# Mutating a nanobody against a gamma-glutamylcyclotransferase family protein

## The starting design

The target is a gamma-glutamylcyclotransferase family protein, and the binder is a 125-residue nanobody. None of these binders has been made or assayed; all structures and binding effects are predictions.

Target sequence: MTTLFTYGTLKRGFQNHHRIFGGYDIKITPAWTYGKLYDLGYFPALTEGNNKVYGELIEFDNPEILNRVDYLEGFKGKNHPHNYYERRMVDVFVGDDTVTAWAYFLNKSKIIESDGELITSGVW

Starting binder: QVQLQESGGGLVQAGGSLRLSCAASGHVGGKPPVGWFRQAPGKEREFVGAISGIDDDTSYADSVKDRFTISRDNAKNTVYLEMNNLKPEDTAVYYCAAMGSLFGELDDEDDYQYWGQGTQVTVSS

Numbering is sequential along each chain and follows no antibody scheme.

The binder's CDR1 lies along target D39, L40 and Y42, while its CDR3 reaches target Q15, N16, R19, F43, Y71, L72, Y84 and Y85. Binder V2, P32, A98 and Y114 gather around target Y42. Each mutant is compared with the parent sequence, the best design up to that point.

## G100->N

Binder G100, in CDR3, hydrogen-bonds through its backbone to target N16. If it became asparagine, binding would probably be compromised. The mutant has no reliable pose, so contacts cannot show why, but a side chain may disturb the loop's close approach.

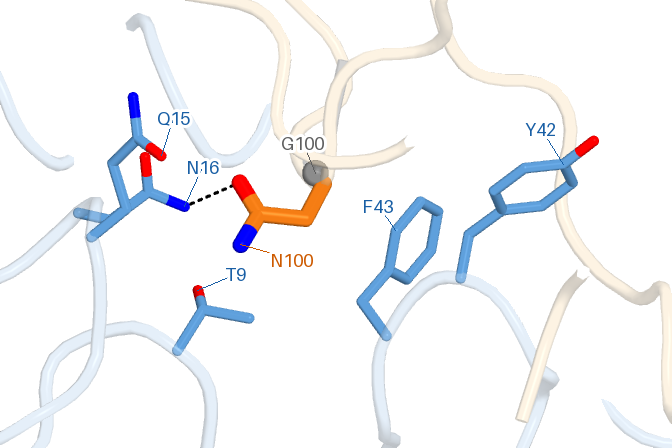
G100->N near target T9, N16 and Y42, with the old side chain gray, the new one orange and target residues blue. Here and below, any dashes link polar atoms that lie close in one sampled model; the text goes by what most predictions agree on, which may be fewer bonds.

## L102->Y

Binder L102, in CDR3, rests against target F43, Y84 and Y85. L102->Y is predicted to leave binding about where it is. Tyrosine keeps those partners and hydrogen-bonds to target S114, while binder F103 shifts from target Y71 to Y84. This aromatic patch apparently accepts either side chain, and leucine stays.

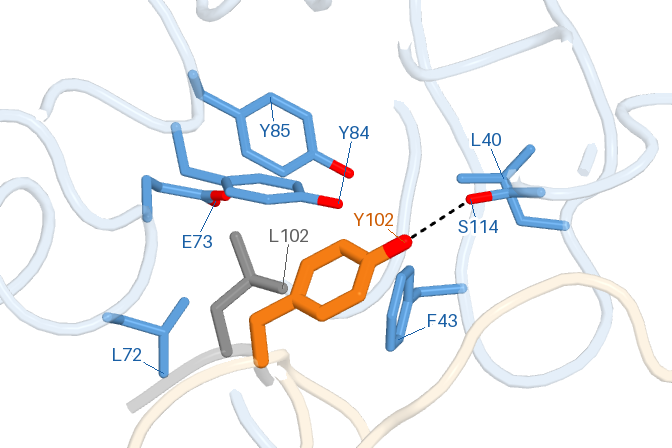
L102->Y with target F43, Y84, Y85 and S114.

## G29->S

Binder G29, in CDR1, forms a backbone-to-backbone hydrogen bond with target L40. With G29->S, the modelled grip is about the same. Serine keeps that bond and reaches target S114 and D115, but binder H27 loses touch with target D39 and L40. Gains and losses may cancel, and glycine is retained.

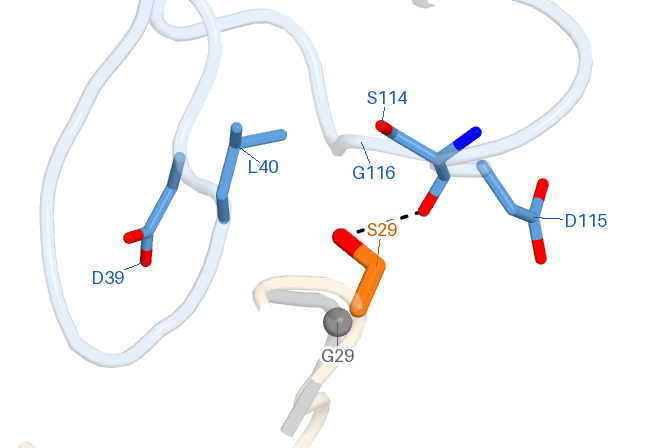
G29->S with target L40, S114 and D115.

## S101->I

Binder S101, in CDR3, hydrogen-bonds to target R19 and touches L72. The predicted result of S101->I is poorer binding. Isoleucine still meets L72 but has no hydroxyl to offer R19, and CDR1 loses hydrogen bonds to target D39 and L40. A small polar residue seems better suited here.

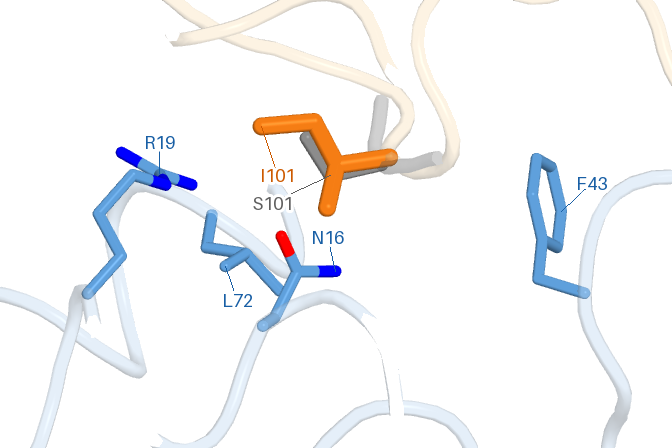
S101->I with target N16, R19 and L72.

## G100->V

Valine puts a branched side chain on binder G100, whose backbone bonds to target N16. This mutant is likely a far poorer binder than the parent sequence. No dependable pose emerges; the loop may need glycine's small size or backbone freedom.

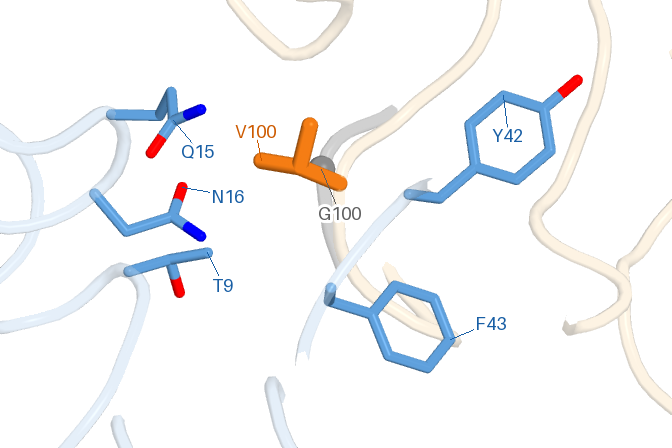
G100->V with target T9, N16 and Y42.

## A98->Y

Binder A98, at the base of CDR3, sits against target Y42. If tyrosine replaced it, binding would probably be severely compromised. The complex cannot be modelled with confidence. Plausibly, a large ring does not fit where a methyl group already reaches the target.

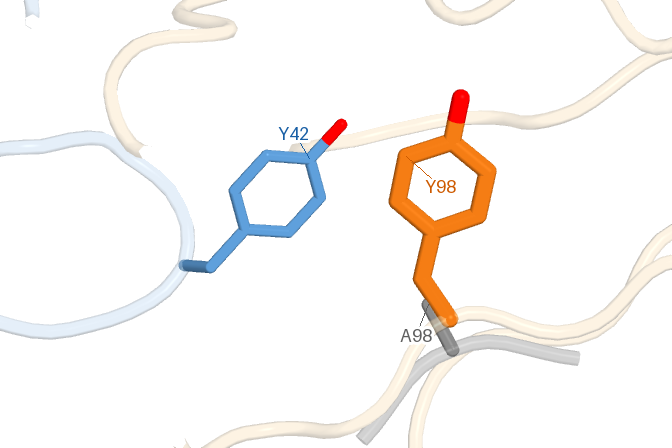
A98->Y beside target Y42.

## M99->Y

Binder M99, in CDR3, only grazes target Y42. M99->Y is predicted to impair binding greatly, and it yields no trustworthy pose. So slight an original contact does not explain the result; methionine may help support the loop itself.

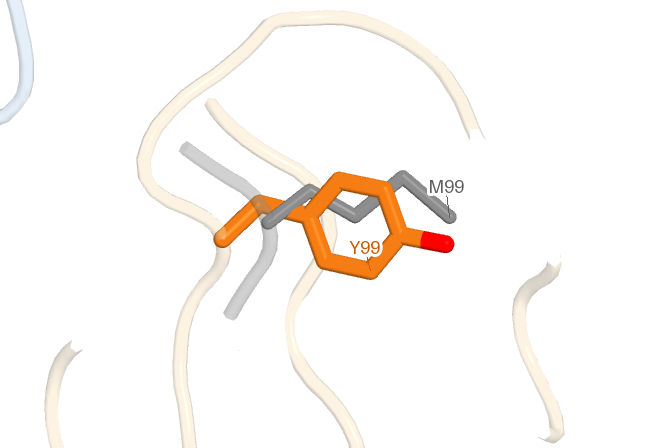
M99->Y, with no target residue close enough to be drawn.

## G29->N

Asparagine now replaces binder G29, the backbone partner of target L40. With G29->N, the binder is expected to grip less well, and its placement becomes uncertain. Since serine is tolerated, the site may have room for only a small side chain.

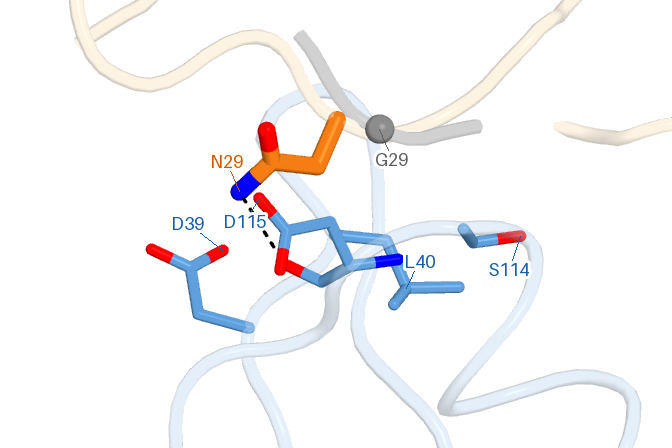
G29->N with target D39, L40, S114 and D115.

## D111->W

Binder D111, in CDR3, lies against target R19 and forms a salt bridge with it. The prediction for D111->W is greatly improved binding. Tryptophan packs against both R19 and target L72, and binder D108 takes over the salt bridge. Binder G100 gains a hydrogen bond to target T9 and binder Q113 reaches target F14, though binder Y114 loses its bond to target Q15.

The broad indole probably covers the leucine and the arginine's long side chain as aspartate cannot, while the charge still finds a partner. This mutant becomes the parent sequence.

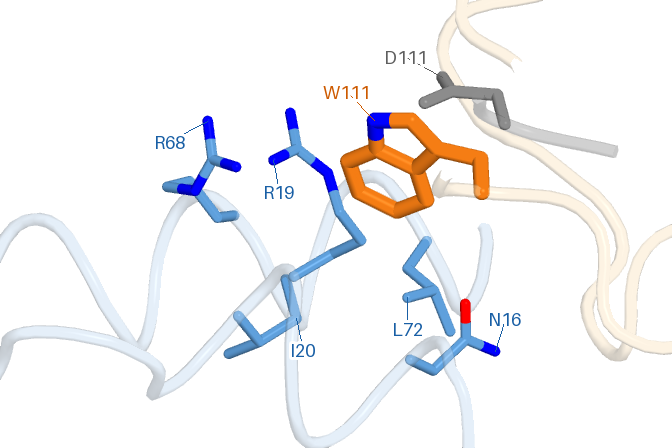
D111->W with target R19, I20 and L72.

## G100->N with W111 present

The backbone of binder G100 now bonds to target T9 and N16. In this setting, G100->N likely gives a far poorer binder than the parent sequence. Asparagine bonds to N16 but merely touches T9. The salt bridge from binder D108 to target R19 disappears, as does binder F103's contact with target L72, suggesting that accommodating the side chain displaces other parts of CDR3.

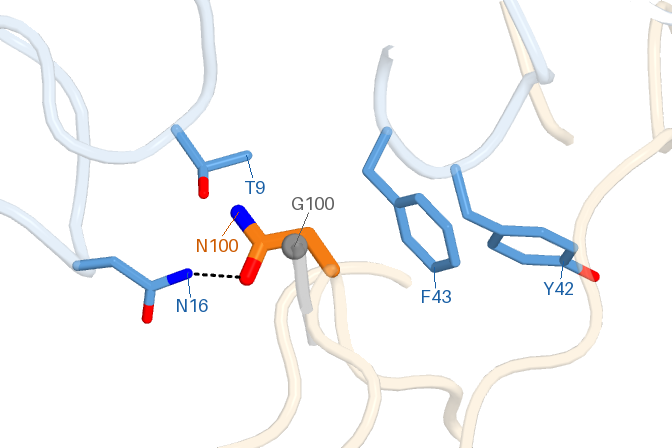
G100->N with target T9, N16, Y42 and F43.

## G104->F

Binder G104, in CDR3, brushes target Y71. If phenylalanine were placed here, binding would probably suffer badly. The ring does pack against Y71, but binder G100 loses its hydrogen bonds to target T9 and N16. The new contact seems to come at the expense of the loop's fit.

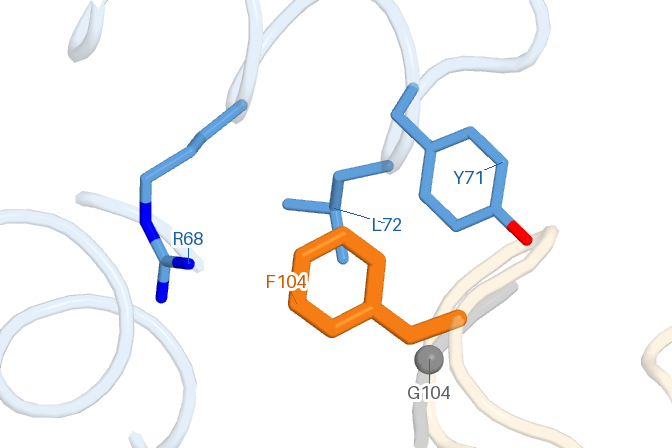
G104->F with target R68, Y71 and L72.

## G30->V

In the starting design, binder G30 in CDR1 bonds backbone to backbone with target L40. G30->V is predicted to improve binding. Valine gives up that bond and nestles against target L40, Y42 and F43, although binder I54 and L102 lose contact with target Y84 and Y85, respectively. Covering this hydrophobic patch probably outweighs the losses, and V30 joins W111 in the parent sequence.

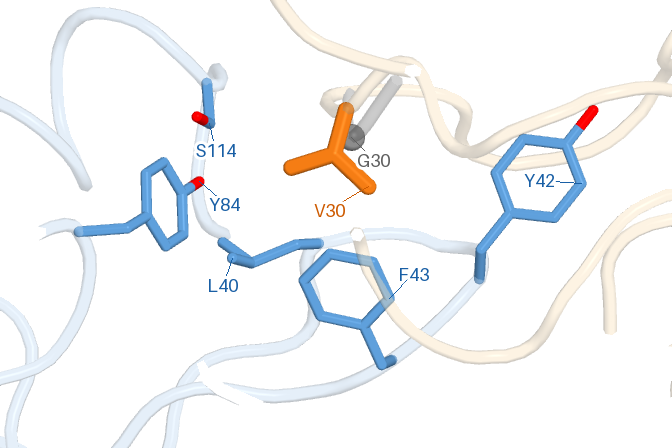
G30->V with target L40, Y42 and F43.

## P32->F

Binder P32, in CDR1, lies against target Y42. With P32->F, the predicted grip is far worse, and no convincing pose is found. Phenylalanine may crowd Y42, or CDR1 may depend on proline's rigidity.

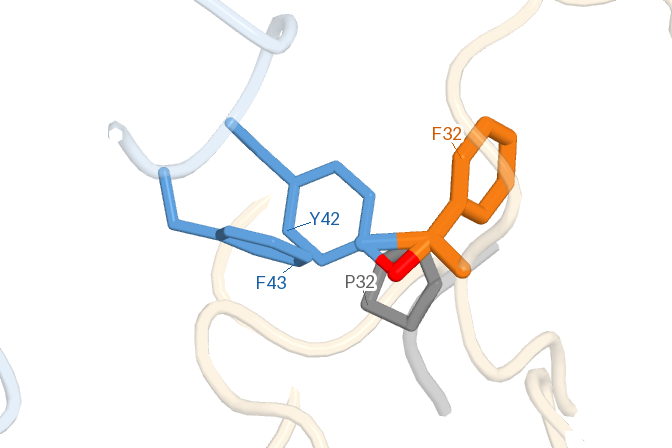
P32->F with target Y42 and F43.

## Y114->S

Binder Y114, at the end of CDR3, packs against target Y42 and hydrogen-bonds to its backbone. The computed outcome of Y114->S is poorer binding. Serine hardly reaches Y42, and binder S101 loses the bond it now makes to target N16. The short side chain probably cannot replace the ring's coverage or reach.

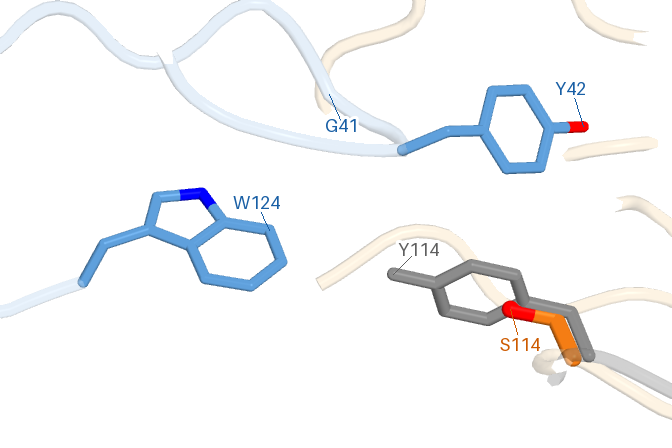
Binder mutation Y114->S with target G41, Y42 and W124.

## L102->P

In the current parent sequence, binder L102 touches target F43 and Y84. L102->P likely gives a better binder. Proline keeps both partners and recovers target Y85, while binder I54 returns to Y84. The backbones of binder F103 and G104 gain hydrogen bonds to target L72 and Y71, respectively.

Leucine, tyrosine and proline can all reach the aromatic patch, so proline's advantage may lie in shaping the loop for these bonds. The mutation is carried forward.

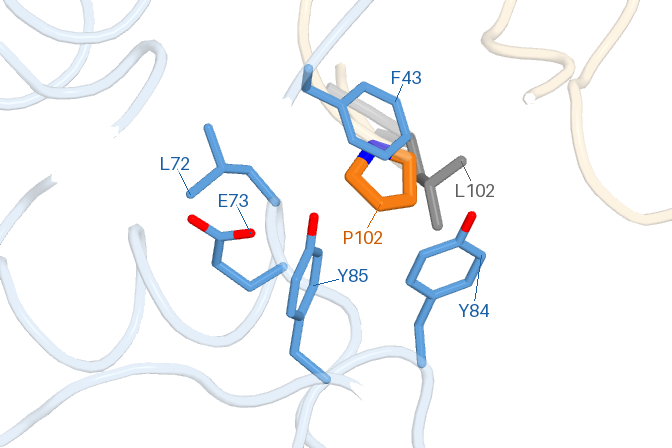
L102->P with target F43, L72, Y84 and Y85.

## G100->R

Arginine brings a long, charged side chain to binder G100, still bonded to target T9 and N16. If this mutation were made, binding would probably be much weaker. Arginine keeps the N16 bond and reaches target W124 and the Y42 backbone, but the T9 bond goes, and binder H27 loses interactions with target D39, D115 and E117. Again, a side chain here seems to unsettle the wider interface, and glycine stays.

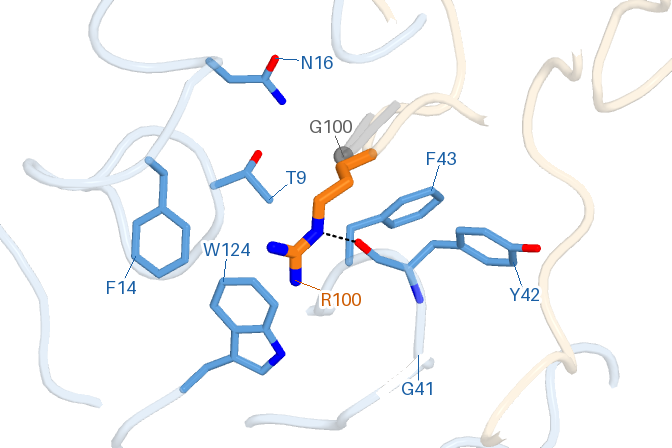
G100->R with target T9, N16, Y42 and W124.

## The resulting design

The best design combines G30->V, L102->P and D111->W. It is predicted to bind far better than the starting nanobody, with a confidently modelled interface.

Final binder: QVQLQESGGGLVQAGGSLRLSCAASGHVGVKPPVGWFRQAPGKEREFVGAISGIDDDTSYADSVKDRFTISRDNAKNTVYLEMNNLKPEDTAVYYCAAMGSPFGELDDEDWYQYWGQGTQVTVSS

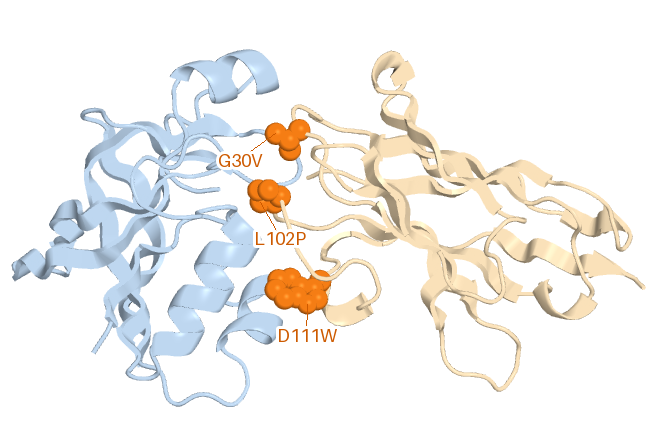
The whole final complex, with the target pale blue, the binder pale orange and side chains that differ from the start as orange spheres.

## What this target wants from a binder

The predictions favor close-fitting nonpolar contact around target L40, Y42 and F43: valine at binder position 30, proline at 32, alanine at 98 and tyrosine at 114. Beside this patch, binder H27 engages target D39, D115 and E117, and position 29 suits glycine or serine.

Across target R19 and L72, they favor a large aromatic residue, binder W111, with binder D108 supplying the salt bridge. Proline at binder position 102 suits target F43, Y84 and Y85, and binder F103 lies against target Y71 and L72. Near target T9 and N16, the preference is for glycine at binder position 100 and a small polar residue at 101.

The predictions argue against replacing binder G100, putting large aromatic residues at 32, 98, 99 or 104, placing asparagine at 29 or isoleucine at 101, and shortening Y114 to serine. Added bulk appears to pay only where it covers target surface while leaving the loops well seated.